# Mutational analysis of a minibinder against a Pseudoxanthomonas DUF2249 protein

The starting design is a helical minibinder of 92 residues that rests its second and third helices against the target, a DUF2249 domain-containing protein from Pseudoxanthomonas. All structures are computed, and each gain, loss or retention of binding is a prediction rather than a measurement.

Target sequence: MAHLLDLRHLPPPEPMQRILDALEVLPVRAVLVALTPFRPVPLLPMLEAQGWAWRLRDLPEGGCRIAIWRRPRSRAGSIAAPAAGAATARA

Starting design: SPEEDRRLIAEFERLVEELEPEVEETVERVLRRAEGRPSEAEAAKEARGLRSLFQLIRSILADMRRGNVSEKIVDFFRAAYATMKRRLREAA

In silico complex, binder last:
């Protein structure tokens, strides 16, 4: 399931703050999709450190679309993104 | 200029150094106030939010230290820092 936040109207640091807040309550199998006014570069190392997977796409009109989901825990044989996370690129 | 960039980075490093204990003290106070009360879950969420914003500020500084010192990044730092100070006051 995808949860969409349109944050393009917010001044810094609000878009990244809103994303972090939304991730706290994101269901385990869900994907967060956010539209930000700028590429959220400072957010990316935080996502990786906290175990989130993400995919970015620049928008033609400016700004950025980021999809974020829980990275599967690394165990023997765990190699795929969850279907919901992969489906964000198709939605 | 490179000299101005180094000065800005040093200033922001000092601000982050001073901010860290204030964040941790506030987080501890928020959690202590709610310990054993119905509001404990809400306090834990507030504490995580404060720490998350602080880590965002550190991430912006790290980006500047890698050489990405632009007016936009400096503005990001200043806005995030001001928001952090406001939230710390509100949580007090």
């Amino acid at each position: 399931m995808a949860h969409l936040l349109d944050l393009r109207h917010l001044p810094p640091p609000e878009p990244m703050q809103r994303i972090l807040d939304a991730l706290e309550v994101l269901p385990v199998r869900a994907v967060l999709v956010a539209l930000t006014p700028f590429r959220p570069v400072p957010l990316l190392p935080m996502l990786e450190a906290q175990g989130w997977a993400w995919r970015l796409r620049d928008l033609p009109e400016g700004g950025c679309r980021i999809a974020i989901w829980r990275r599967p825990r690394s165990r023997a044989g765990s190699i795929a993104a969850p279907a919901a996370g992969a489906a964000t690129a198709r939605a | 200029s490179p000299e101005e960039d180094r000065r800005l980075i040093a200033e922001f490093e000092r601000l982050v150094e001073e901010l860290e204990p204030e964040v941790e003290e506030t987080v501890e106070r928020v959690l202590r106030r709610a310990e054993g009360r119905p509001s404990e879950a809400e306090a834990a969420k507030e504490a995580r939010g404060l720490r998350s914003l602080f880590q965002l500020i550190r991430s912006i500084l790290a980006d500047m230290r890698r050489g990405n010192v632009s007016e936009k990044i400096v503005d990001f730092f200043r806005a995030a820092y001001a928001t952090m100070k406001r939230r710390l006051r509100e949580a007090a």

On binder helix 2, Gln55, Leu56, Ser59 and Ile60 cover a nonpolar patch formed by target Met16, Pro42 and Met46, and Ser59 also hydrogen bonds to the backbone of Pro42. Earlier in that helix, Leu53 lies against target Gln17, and Arg48 forms a salt bridge with target Glu24. Helix 3 faces the target's loops, where binder Lys72, Phe76, Ala79, Ala80 and Thr83 meet a surface made of Pro12, Pro13 and Phe38.

(1) The Ala80Ile mutation in binder helix 3 gives a poorer predicted binder than the starting design. The alanine methyl group sits against the ring of target Pro13, whereas the isoleucine design cannot be placed on the target with confidence. A larger, branched side chain probably does not fit where the helix passes so close to the loop.

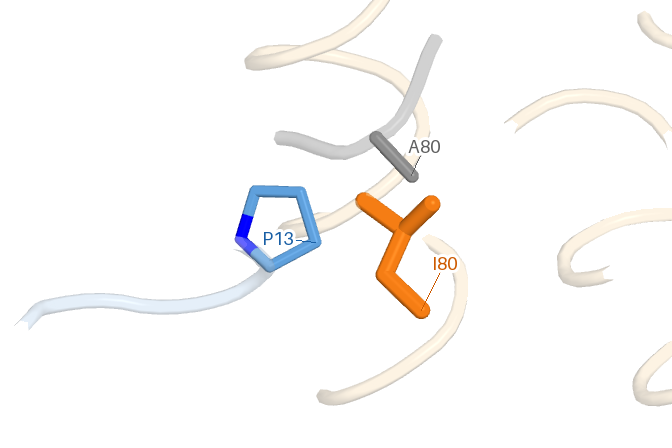
Binder mutation Ala80Ile beside target Pro13, with the old side chain in gray, the new one in orange and the target residue in blue. Dashes in these pictures mark polar contacts in a single prediction; the text follows the consensus of the predictions, so the two can differ.

(2) Ala80Val, a smaller change at the same position, also ranks lower than the starting design. Where alanine rests on target Pro13, valine leaves the binding arrangement uncertain. Like isoleucine, it branches next to the backbone and is less suited to a helix than alanine, so crowding or a less stable helix could account for both results.

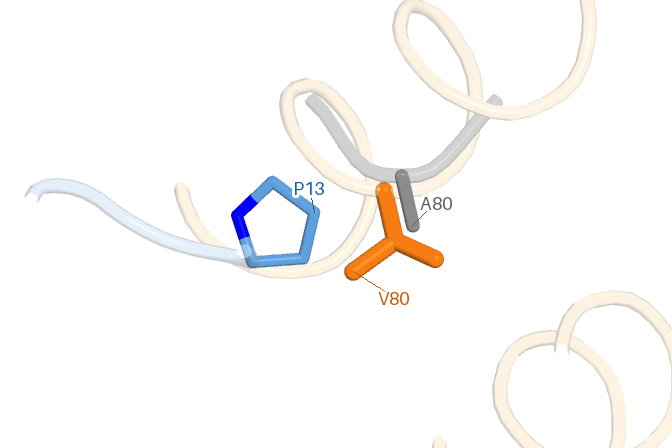
Binder mutation Ala80Val, shown with target Pro13.

(3) Leu56Trp and Ser59Ile are made together in helix 2, and predicted binding is reduced. In the starting design, Leu56 contacts target Met16, Pro42 and Met46, while Ser59 hydrogen bonds to the Pro42 backbone. No reliable complex is obtained for the double mutant. Tryptophan may be too bulky for this patch, and the isoleucine side chain cannot form the hydrogen bond, but their effects cannot be separated.

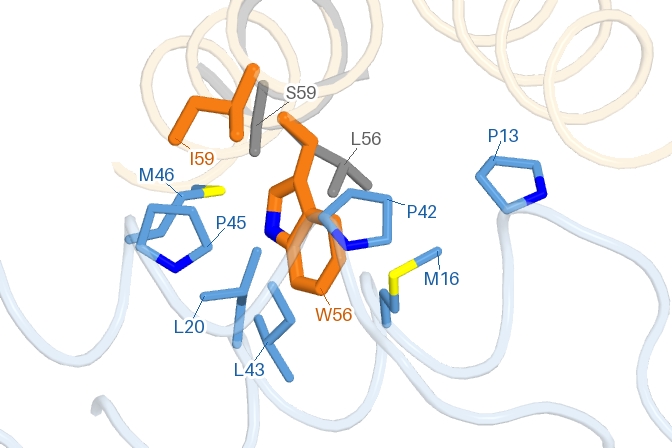
Binder mutations Leu56Trp and Ser59Ile, laid onto the earlier design's pose near target Met16, Leu20, Pro42 and Met46.

(4) For Arg87Phe, in helix 3, the predicted effect is negative. The arginine only grazes target Gln17, yet replacing it leaves the binder without a well-defined position. So marginal a contact does not explain the result, although an aromatic ring may be a poor substitute for a charged group at this polar edge.

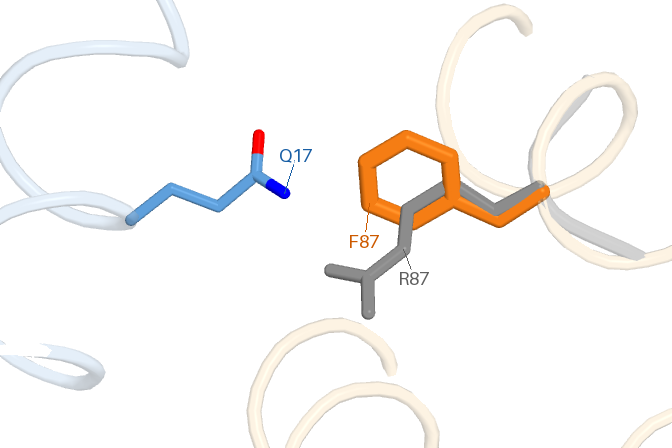
Binder mutation Arg87Phe, superimposed on the earlier design's pose beside target Gln17.

(5) The design carrying Lys72Phe ranks lower than the starting design. Lys72, in helix 3, lies against target Phe38. A phenylalanine could in principle pair with that ring, but the modelled complex is too uncertain to support such a contact. An aromatic neighbor on the target does not guarantee that an aromatic replacement will help.

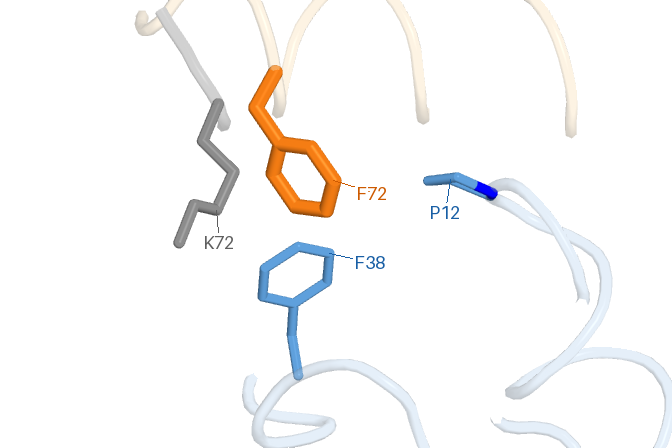
Binder mutation Lys72Phe, with target Pro12 and Phe38.

(6) Arg48Ala, in helix 2, reduces predicted binding, so the starting design remains the best so far. Alanine has neither the reach nor the charge to keep the salt bridge with target Glu24, and the design has no dependable placement. Loss of this polar link is a plausible cause.

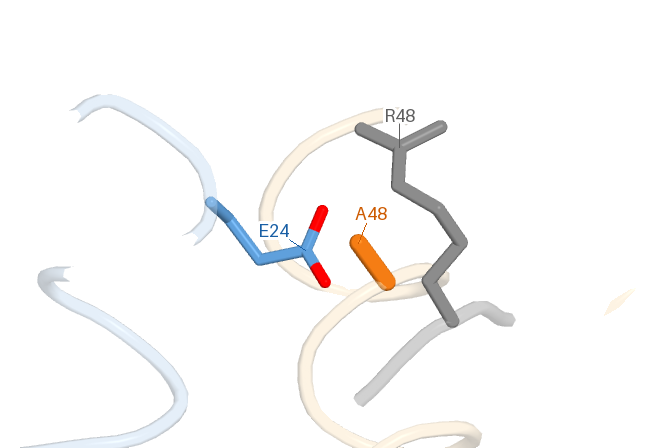
Binder mutation Arg48Ala, shown with target Glu24.

(7) With Ser59Asn, in helix 2, predicted binding is greatly improved. Asparagine keeps serine's hydrogen bond to the backbone of target Pro42 and still rests on that residue, while giving up the contact with Met46. Elsewhere, binder Lys45 gains a salt bridge with target Asp21, and binder Leu56 reaches target Leu43. The longer amide side chain may satisfy the backbone at a spacing that lets the whole helix settle more favorably. The mutation is carried forward.

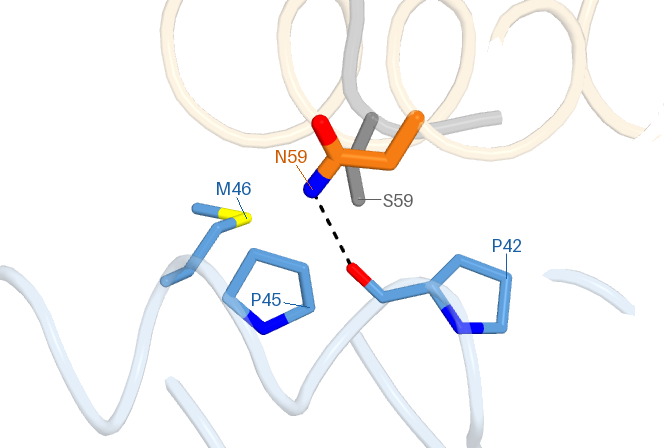
Binder mutation Ser59Asn among target Pro42, Pro45 and Met46.

(8) Adding Ser52Asn in helix 2 and Lys72Gln in helix 3 has a positive predicted effect. In the best design so far, Ser52 only brushes target Leu20 and Met46, and Lys72 has little contact with target Phe38. Asn52 and Gln72 each pack against those respective partners. Neutral amides may suit these sites by offering contact surface while remaining compatible with water. Neither mutation can be credited alone, and both are kept.

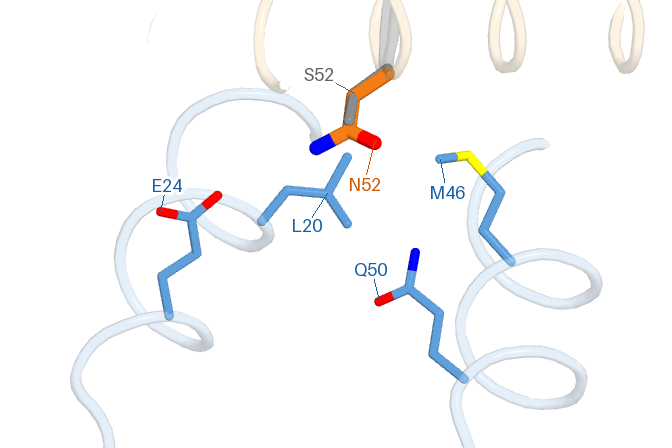
Binder mutation Ser52Asn, with target Leu20, Glu24, Met46 and Gln50.

(9) Met84Leu leaves predicted binding essentially unchanged from the best design so far. Neither side chain at this helix 3 position makes a persistent contact with the target, consistent with a tolerated exchange of similar nonpolar residues outside the interface. Met84 is retained.

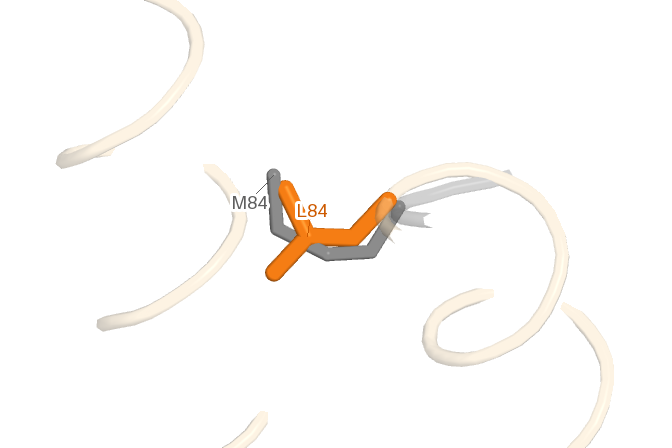
Binder mutation Met84Leu, with no target residue close enough to be drawn.

(10) Ile60Ala, in helix 2, yields a better predicted binder. Isoleucine lies against target Pro42, which alanine hardly reaches, but helix 3 makes new contacts: binder Ile73 with Pro42, and binder Phe76 with target Pro13. Removing bulk appears to let neighboring side chains approach the target, so a residue that makes a contact can still be an obstacle. This becomes the best design so far.

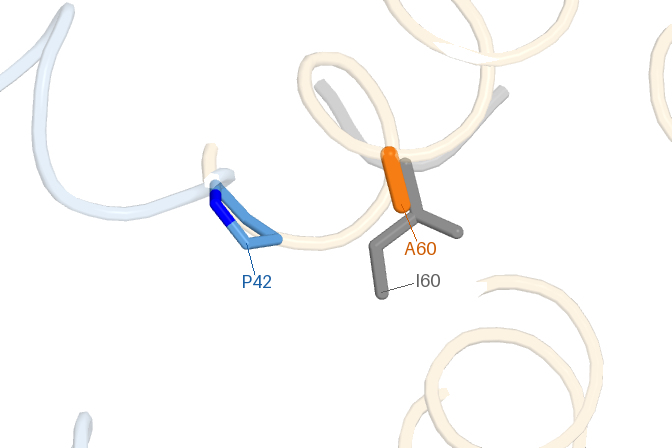
Binder mutation Ile60Ala next to target Pro42.

(11) The Lys45Arg design ranks about level with the best so far. The lysine, in helix 2, forms a salt bridge with target Asp21, whereas arginine holds no lasting target contact despite having the same charge. This suggests that the bridge contributes little, as is common for ion pairs exposed to water. Lys45 stays.

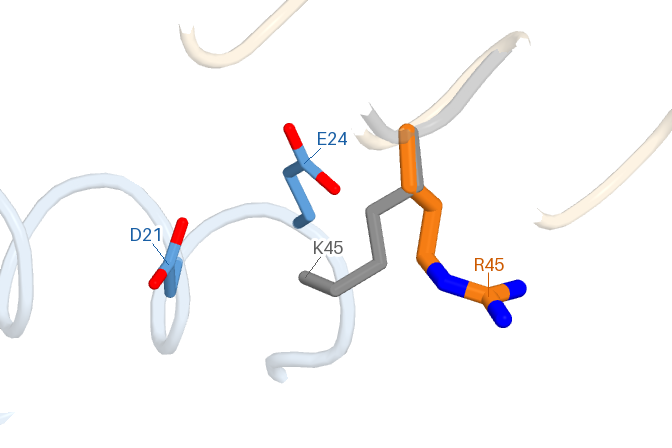
Binder mutation Lys45Arg, with target Asp21 and Glu24.

(12) Ala80Tyr has a strongly negative predicted effect and is not kept. Alanine touches only target Pro13, while tyrosine also reaches Pro12 and Met16. However, binder Phe76 loses target Pro13 and picks up Phe38, and binder Leu56 loses target Leu20. The large ring seems to make its own contacts at the expense of the surrounding fit. Together with the isoleucine and valine results, this points to limited room at position 80.

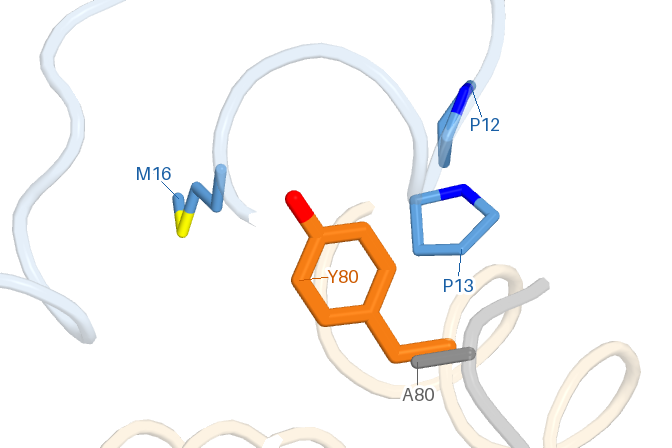
Binder mutation Ala80Tyr beside target Pro12, Pro13 and Met16.

(13) Predicted binding is about the same with Arg48His. The salt bridge to target Glu24 gives way to a hydrogen bond and packing with the same residue. Given the poorer result for alanine in the starting design, the position may need a polar partner for Glu24 without requiring a full positive charge. The best design so far keeps Arg48.

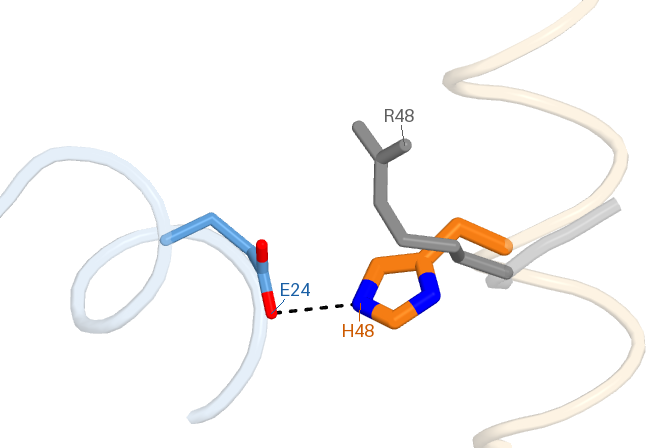
Binder mutation Arg48His, shown with target Glu24.

(14) Arg7Glu in helix 1 and Thr83Gln in helix 3 together have no appreciable predicted effect. Position 7 does not engage the target with either charge. Gln83 preserves threonine's contact with target Pro13 and adds a hydrogen bond to Gln17, which may do little more than replace bonds to water. Neither mutation is carried forward.

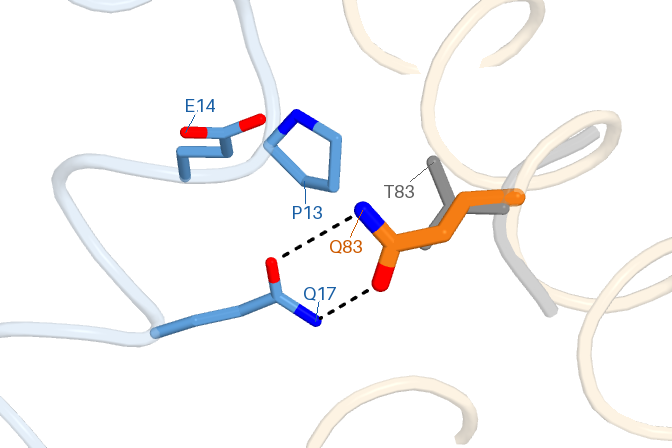
Binder mutation Thr83Gln, with target Pro13, Glu14 and Gln17.

(15) Leu53Asn, in helix 2, ranks lower than the best design so far. Leucine lies against both target Pro13 and Gln17. Asparagine stays in contact with Gln17 and hydrogen bonds to it, but loses Pro13. Nonpolar coverage of the proline ring is apparently worth more than the added polar bond, and Leu53 is retained.

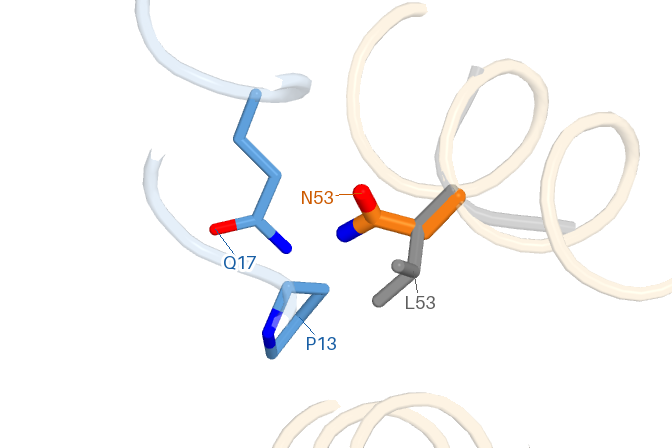
Binder mutation Leu53Asn near target Pro13 and Gln17.

(16) Combining Ala60Gly with Phe76Trp leaves predicted binding roughly unchanged. Glycine, like alanine, makes only glancing contact with target Pro42. Tryptophan keeps the phenylalanine's contacts with target Pro12, Pro13, Met16 and Pro42 and extends to Phe38. The site seems able to hold a larger aromatic ring, although a gain from one mutation could mask a cost from the other, such as glycine's tendency to loosen a helix. The pair is not adopted.

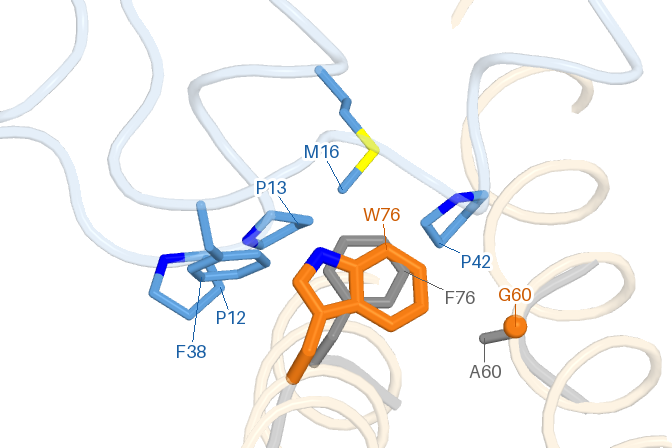
Binder mutations Phe76Trp and Ala60Gly, with target Pro12, Pro13, Met16, Phe38 and Pro42.

(17) The predicted effect of Ala79Arg, in helix 3, is neutral. Both residues rest on target Pro12, and arginine finds no additional partner. Unlike neighboring position 80, this site accepts a long side chain, perhaps because its charged end can point into solvent. Ala79 remains in place.

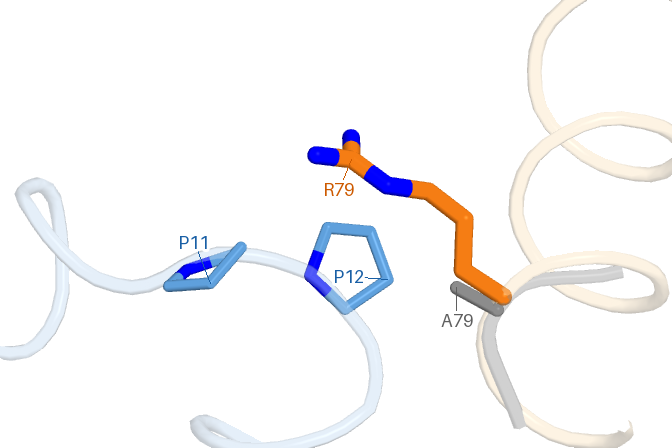
Binder mutation Ala79Arg beside target Pro11 and Pro12.

(18) Gln55Ile, in helix 2, ranks about equal to the best design so far and is not kept. Glutamine and isoleucine both lie against target Met46. The methylene groups of glutamine probably already supply the useful contact, leaving little to gain from a fully nonpolar side chain.

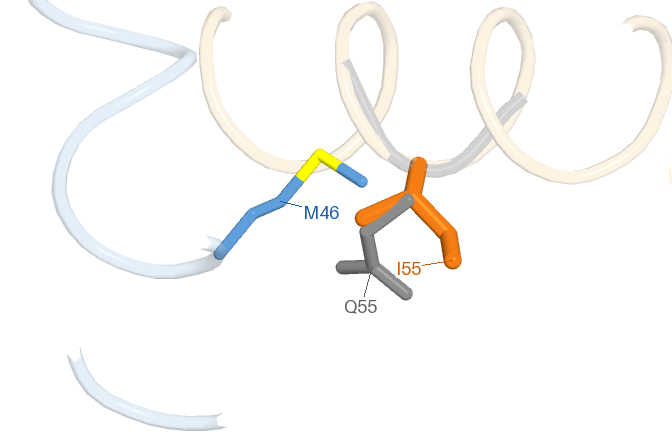
Binder mutation Gln55Ile, shown with target Met46.

The best design overall is design 10, which carries Ser52Asn, Ser59Asn, Ile60Ala and Lys72Gln. It is a far better predicted binder than the starting design, and its interface is modelled with confidence.

Final design: SPEEDRRLIAEFERLVEELEPEVEETVERVLRRAEGRPSEAEAAKEARGLRNLFQLIRNALADMRRGNVSEQIVDFFRAAYATMKRRLREAA

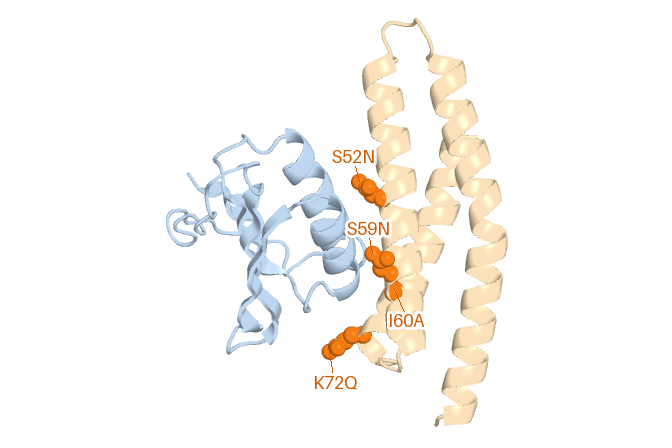
The final complex, with the target in pale blue, the binder in pale orange and the side chains that differ from the starting design as orange spheres.

The predictions favor a binder that fits closely over the target's prolines and methionines, with large nonpolar side chains at the center of the interface. Binder Leu56 covers target Met16, Leu20, Pro42, Leu43 and Met46, an aromatic ring at binder position 76 spans Pro12, Pro13, Met16 and Pro42, and binder Leu53 and Ile73 add packing on Pro13 and Pro42, respectively. Beside these, small residues are preferred, with alanine at binder positions 60 and 80. Position 59 does best with asparagine, which hydrogen bonds to the backbone of target Pro42.

Around this center, the predictions favor arginine or histidine at binder position 48 as a partner for target Glu24, and the amides Asn52 and Gln72 taken as a pair. Binder positions 45, 55, 79 and 83 tolerate the alternatives tried. The changes to avoid are added bulk at position 80, a short polar residue at 53, alanine at 48, phenylalanine at 72 or 87, and tryptophan at 56 combined with isoleucine at 59. Against this target, extra contacts made by one side chain appear to matter less than whether it lets both helices sit close to the surface.